Researcher: An arginine near the end of a helix marks this site on acylphosphatase, our target. The binder is a nanobody.

The target sequence is: MDRAVRIIIHGRVQGVGFRYHARLKGRELKLRGYVRNLPDGSVEVVVRGPQIRIDAFLVFCRRGSPVARVERVEVRELRPGEADGLQGFEIRH

The starting nanobody is: QVQLVETGGGLVQPGGSLRLSCTASGFTGRILAMTWYRQAPGKQRELVAVILVEGNKTNYTDSVRGRFTISRDNTKNMVYLQMNSLKPEDTAVYYCNVDTGFSWGQGTQVTVSS

Structure prediction before any mutation:
């Protein structure tokens, strides 16, 4: 059963390869979604798929890319319509 | 450099059991999660089980839920996969991983066949 979540990652997470590695992880896990930088310096991920794959993706989010420094990860469950139309896992601007 | 060594695979009849072990070394900092994946011939590697160190929370892919149990030994940086009621579709090379690793070990072959 698919779940959808919005994840906000805070810390030194922009300009450190976070989005690149997030896309690699999301595609490895066959999740649908996107990752983008937010104006406040955080990173947003919206992701849809089976809970076990989202759990594995959240492990990546808490670790970050090799040079990132993740300080806090916020997770909100999305309503069913909020993640419709996602195909693949892409970086958005 | 993170090193992952999987052991415990083998040939077993349907309905049988195996216990896989994984030793992780060469990492820096705390391990936050440990995982098992598997890859059957001609198929893509798939996630099987995850254990989050915080709270010892576990989760499994639906095809193995109730049959497989992931556990860990924090003092030895080891993770285990107890596999019961094995089926032919569980035949695969099994790989462990940790949240600090970006590479794979050699894996351990599990073959379920009569």
């Amino acid at each position: 059963m698919d779940r959808a979540v919005r994840i906000i990652i805070h810390g030194r997470v922009q300009g450190v390869g976070f989005r690149y590695h997030a896309r690699l992880k999301g595609r490895e896990l066959k999740l649908r979604g996107y990752v983008r930088n937010l104006p406040d310096g955080s990173v947003e991920v919206v992701v849809r798929g089976p809970q076990i794959r989202i759990d594995a993706f959240l492990v990546f989010c808490r670790r970050g890319s090799p040079v990132a420094r993740v300080e806090r990860v916020e997770v909100r469950e999305l309503r069913p319509g909020e993640a419709d139309g996602l195909q693949g896992f892409e970086i958005r601007h | 450099q993170v090193q992952l060594v999987e052991t415990g695979g083998g040939l077993v009849q349907p309905g049988g059991s195996l216990r896989l072990s994984c030793t992780a070394s060469g990492f820096t900092g705390r391990i936050l999660a440990m995982t098992w994946y598997r890859q059957a011939p001609g198929k893509q590697r798939e996630l099987v089980a995850v254990i989050l160190v915080e709270g010892n929370k576990t989760n499994y892919t639906d095809s193995v839920r109730g049959r497989f149990t992931i556990s860990r030994d924090n003092t030895k940086n080891m993770v285990y996969l107890q596999m019961n009621s094995l089926k032919p579709e569980d035949t695969a090379v099994y790989y462990c991983n940790v949240d600090t690793g970006f590479s794979w070990g050699q894996g351990t072959q599990v073959t379920v066949s009569s």

Modeller: The structures and every effect on binding come from computed predictions of the interface, not from measurements. Numbering runs sequentially along each chain, with no antibody scheme. That arginine is target R63, met by the binder's R30, L32 and D99. Each mutant is compared with the parent, the best design so far.

Researcher: What does N59V+D99S do, in the binder's CDR2 and CDR3?

Modeller: Predicted binding is weaker. In the parent, N59 rests against target I52 and hydrogen-bonds to target D55, while D99 forms a salt bridge with target R63. Valine cannot make that hydrogen bond and serine has no charge, but the mutant has no reliable pose, and either mutation could be responsible.

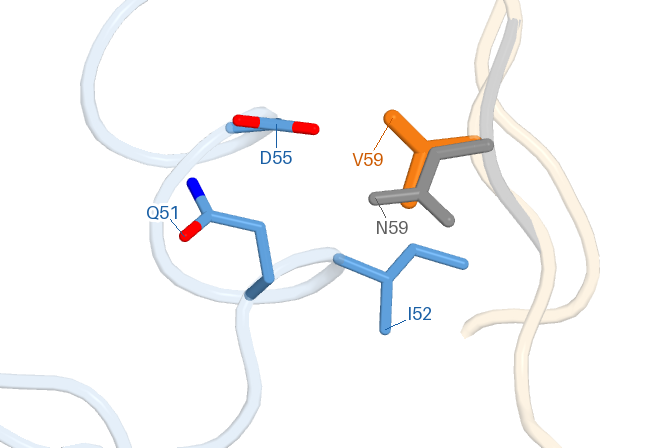
N59V laid onto the parent's pose, with the old side chain gray, the new one orange, and target Q51, I52 and D55 blue. Dashes in these pictures mark polar contacts in a single prediction; the text follows the consensus of the predictions, so the two can differ.

Researcher: And N59Y alone?

Modeller: Predicted affinity decreases, and the binder's placement is uncertain. Tyrosine can hydrogen-bond, but its ring may be too bulky for the spot asparagine occupies beside target I52 and D55.

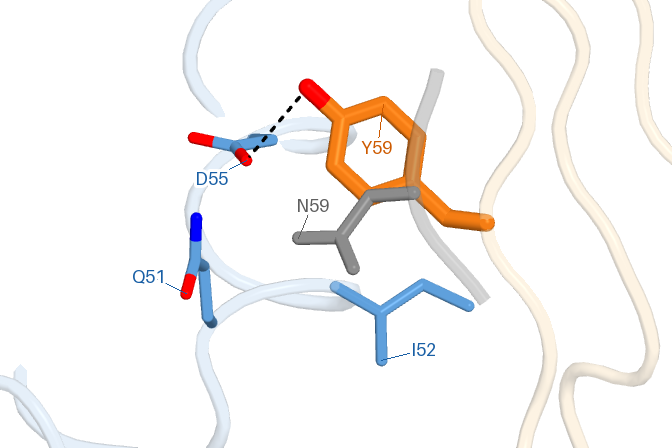
N59Y with target Q51, I52 and D55.

Researcher: What about V50R+T100W, in CDR2 and CDR3?

Modeller: That is a predicted loss. Binder V50 only grazes target I52 and D55, as T100 does target R63. Much larger side chains might crowd the helix, though no dependable pose emerges to show it.

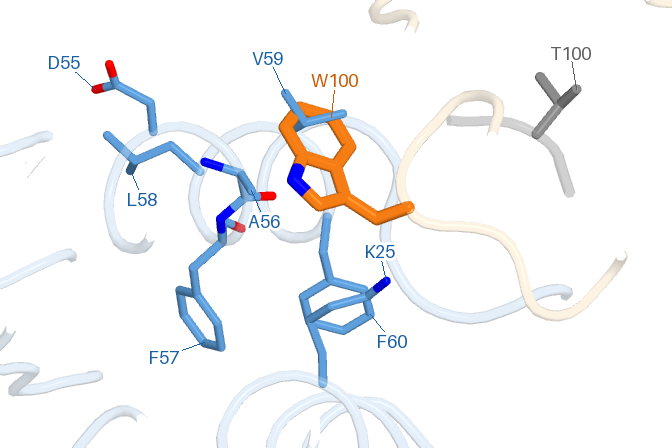
T100W laid onto the parent's pose, with target K25 and D55 through F60.

Researcher: How does I31L+D99R fare, in CDR1 and CDR3?

Modeller: It is predicted to bind more weakly. Binder I31 hardly reaches target R63, whereas D99 pairs with its charge. An arginine there could repel it, but the complex is too uncertain to confirm that or to rule out I31L.

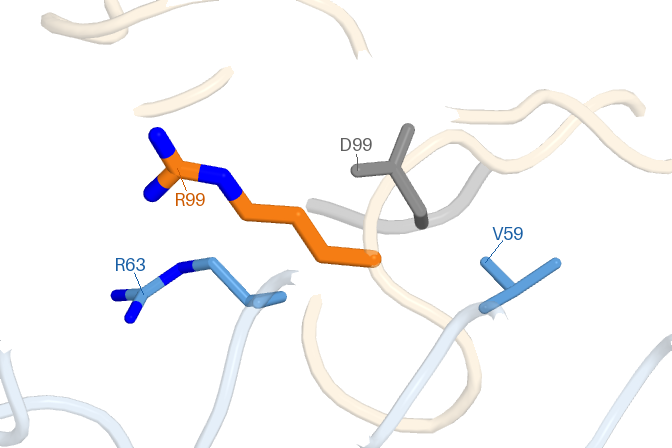
D99R with target V59 and R63.

Researcher: And A33G+F102P, in the same loops?

Modeller: Predicted binding is much stronger, and this becomes the parent. Binder A33 sat against target V59, which glycine only brushes. F102 lay on target H21 and P66, while proline holds no lasting contact. Elsewhere, binder T35 now meets target A56, and V50 settles on target D55 and A56, although L32 leaves target R63 and Q44 loses its hydrogen bond to target K30. Removing bulk may let the binder reseat on the helix, but this mutant cannot divide the credit.

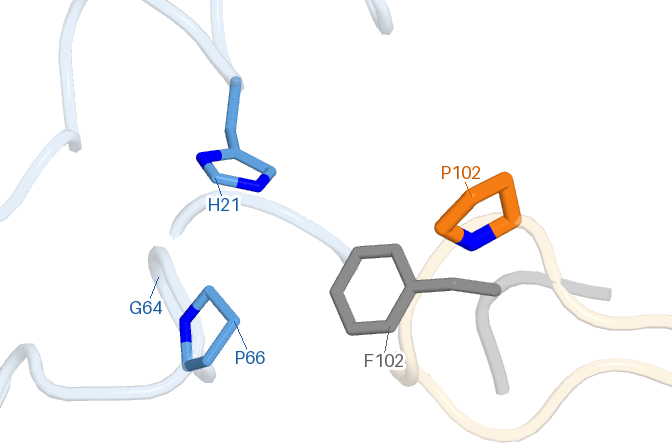
F102P with target H21, G64 and P66.

Researcher: What happens with G55R, in CDR2?

Modeller: Predicted affinity increases, so the mutation is carried forward. The glycine had no stable contact, whereas arginine reaches V75 on a target strand, probably using the hydrocarbon part of its long side chain. Neighbouring binder E54 also gains packing against target R62.

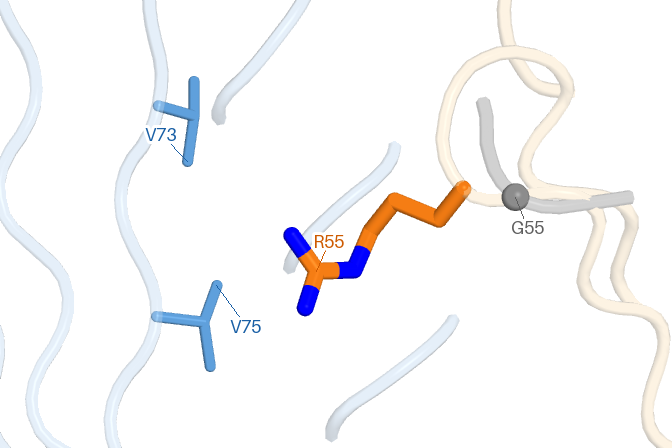
G55R with target V73 and V75.

Researcher: What about D99N+T100A, both in CDR3?

Modeller: Predicted binding is about the same, and the parent stays. In this parent, D99 leans on target R63 and T100 on target F60. The replacements keep those contacts, each adds a backbone hydrogen bond to R63, and A100 also meets target V59. Other changes may offset this: binder Y37 loses its hydrogen bond to target K25, T35 leaves target A56, and R30 approaches the like charge of target R62.

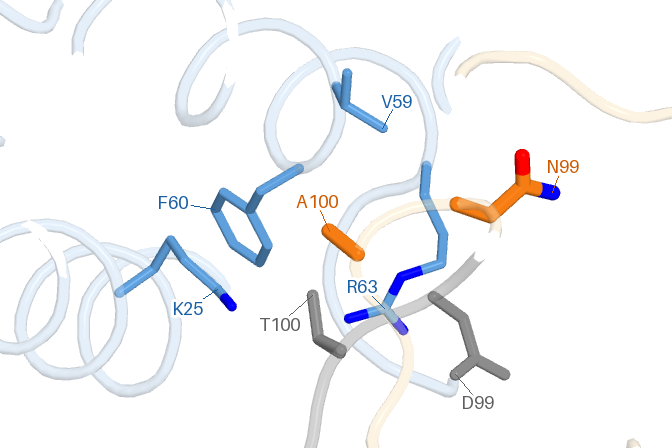
D99N+T100A with target K25, V59, F60 and R63, the parent laid onto the mutant's pose.

Researcher: And G33A, restoring the CDR1 alanine?

Modeller: The predicted loss is large. Alanine presses on target V59 again and the pose shifts. Starting contacts return, including binder Q44 with target K30, while binder F27, T35 and Y37 lose their contacts with target R63, A56 and K25, respectively. This isolates position 33: even a methyl group seems enough to prevent the parent's seating.

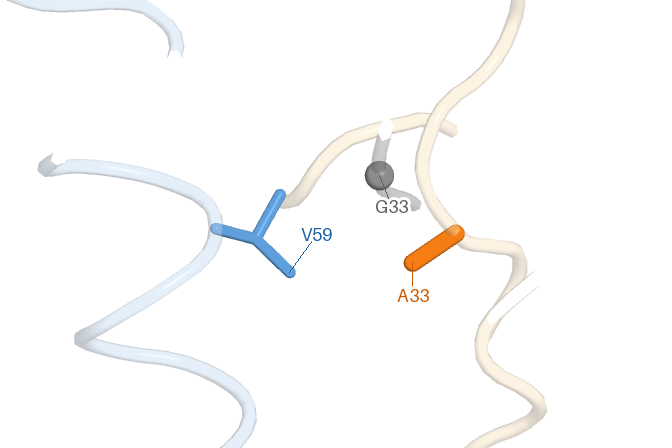
G33A with target V59.

Researcher: What does V50N+I51R do in CDR2?

Modeller: Predicted affinity decreases sharply. Binder V50 covered target D55 and A56, while asparagine instead hydrogen-bonds to the backbone of target I52. Binder I51 skimmed target V59, arginine finds no lasting partner, and T35 comes off target A56. The new bond may be a poor trade for nonpolar packing, though I51R could also disturb the loop.

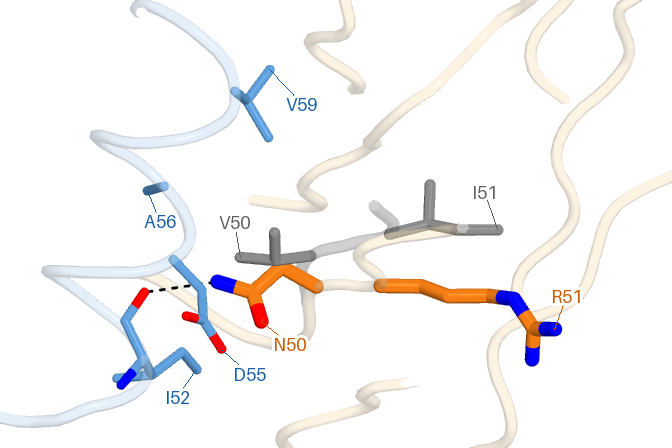
V50N+I51R with target I52, D55, A56 and V59.

Researcher: How about G33Q?

Modeller: Predicted binding is far weaker, with no trustworthy pose. Glycine lies just within reach of target V59, so glutamine probably lacks room there.

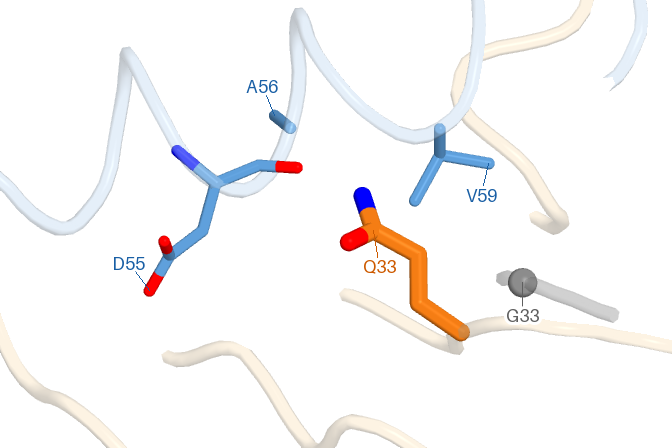
G33Q with target D55, A56 and V59.

Researcher: And L52G, in CDR2?

Modeller: It brings a large predicted loss. The leucine spans target D55, L58 and V59, and glycine keeps none of that. Binder R55 also leaves target V75, and K57 stops packing against target D55. Binder L32 moves from target R62 to R63, and V53 meets target R62, but these apparently cannot replace leucine's hydrophobic cover on the helix.

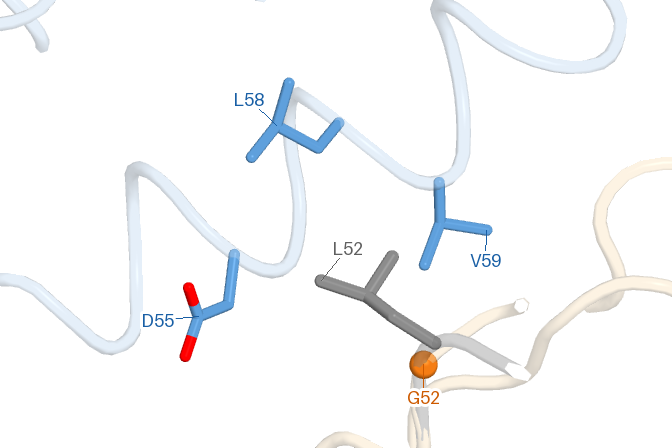
L52G with target D55, L58 and V59.

Researcher: What comes of R55G+T100M?

Modeller: Predicted affinity decreases. Glycine gives up target V75, and methionine lies against target R63 where threonine met target F60. The hydrogen bond from binder Y37 to target K25 goes too, as does K57's packing on target D55. Undoing G55R could account for the result, so methionine's own effect is unclear.

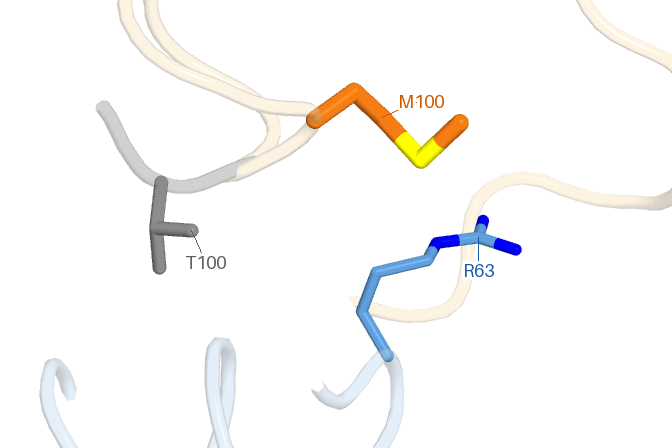
T100M with target R63, the parent laid onto the mutant's pose.

Researcher: And D99N by itself?

Modeller: Predicted affinity is essentially unchanged, so the parent keeps D99. Instead of resting on target R63, asparagine touches target K25, V59 and F60, with hydrogen bonds to K25 and the backbone of target A56. The contacts do not explain why no gain follows, but the negative charge seems dispensable in this parent.

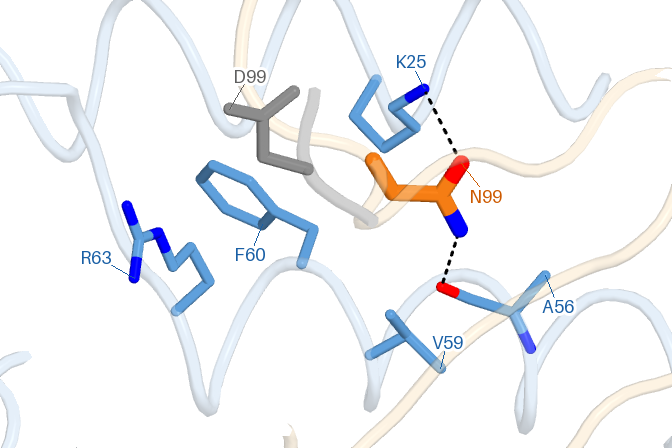
D99N with target K25, A56, V59, F60 and R63.

Researcher: What about G33R+R55Y?

Modeller: Binding is predicted to be much weaker, and the binder cannot be placed reliably. Arginine adds bulk where glycine brushed target V59, and tyrosine replaces the side chain that reached target V75. This mutant alone cannot separate their effects.

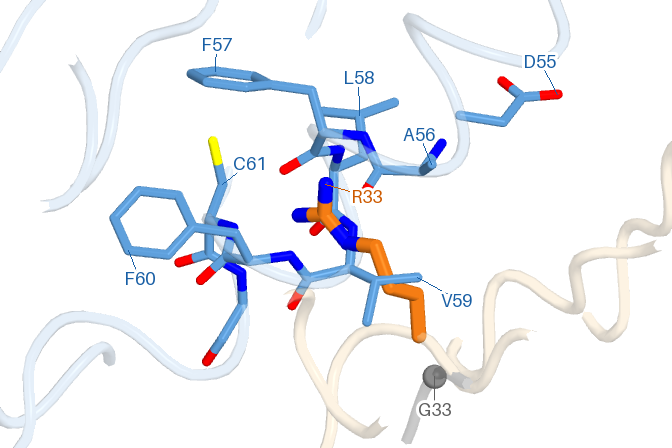
G33R laid onto the parent's pose, with target D55 through R62.

Researcher: And G33R alone?

Modeller: It too gives a large predicted loss, again without a credible pose, so R55Y is not needed for the drop. Alanine, glutamine and arginine differ in chemistry yet all fare badly at binder position 33, which suggests a lack of space beside target V59.

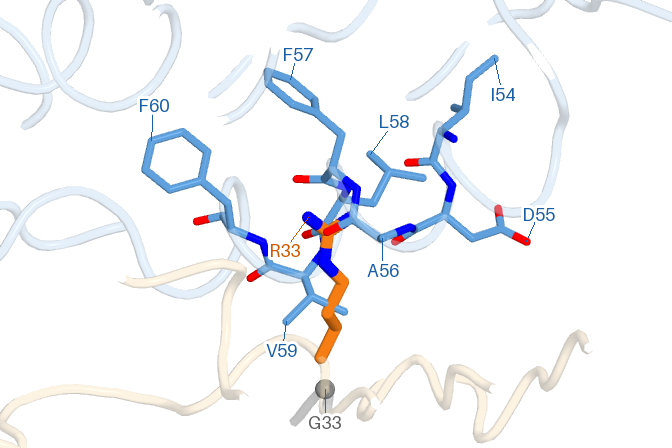
G33R laid onto the parent's pose, with target I54 through F60.

Researcher: What does R55K do?

Modeller: Predicted binding is weaker. Lysine keeps the positive charge but makes no persistent contact, giving up target V75, and binder Y37 loses its hydrogen bond to target K25. Since glycine also falls short here, arginine's reach and flat end group probably matter more than charge alone.

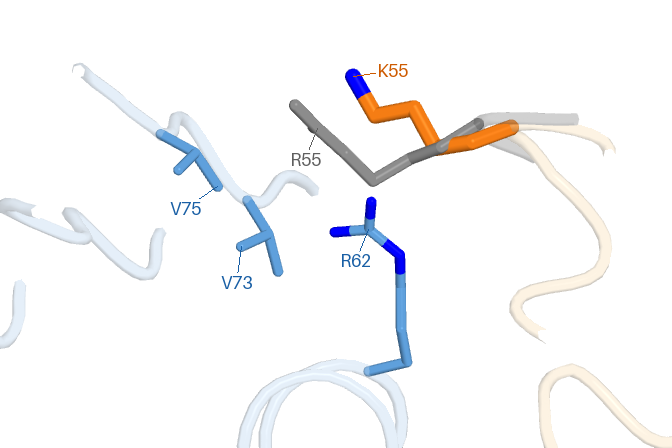
R55K with target R62, V73 and V75.

Researcher: Which design is best overall?

Modeller: It is A33G+G55R+F102P, with a confidently modelled interface and much stronger predicted binding than the start.

Its sequence is: QVQLVETGGGLVQPGGSLRLSCTASGFTGRILGMTWYRQAPGKQRELVAVILVERNKTNYTDSVRGRFTISRDNTKNMVYLQMNSLKPEDTAVYYCNVDTGPSWGQGTQVTVSS

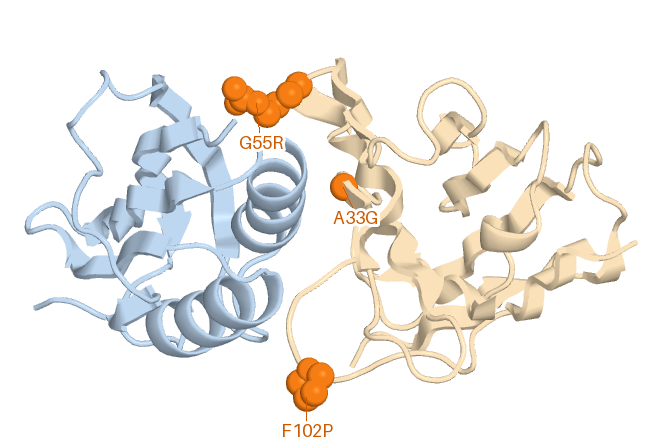
The final complex, with the target pale blue, the binder pale orange and the side chains changed by A33G+G55R+F102P as orange spheres.

Researcher: So what does this target want from a binder?

Modeller: The predictions favor a close fit along the target helix from I52 to R63, with glycine at binder position 33 leaving room for target V59. Nonpolar side chains cover the helix: binder L52 on target L58 and V59, and binder L47 and V50 around target A56. Arginine at binder position 55 extends the interface to target V75.

Polar partners surround this patch. Binder E54 and K57 form salt bridges with target R62 and D55, and binder Y37 and N59 hydrogen-bond to target K25 and D55, though of these only N59 is probed by mutation. Binder position 99 accepts aspartate or asparagine in the later pose, and P102's own contribution is unresolved.

The predictions disfavor adding a side chain at binder position 33, stripping L52, shortening R55, putting tyrosine at 59, and the combinations that make V50 polar or charged. They favor keeping the snug fit on the helix over simply adding hydrogen bonds.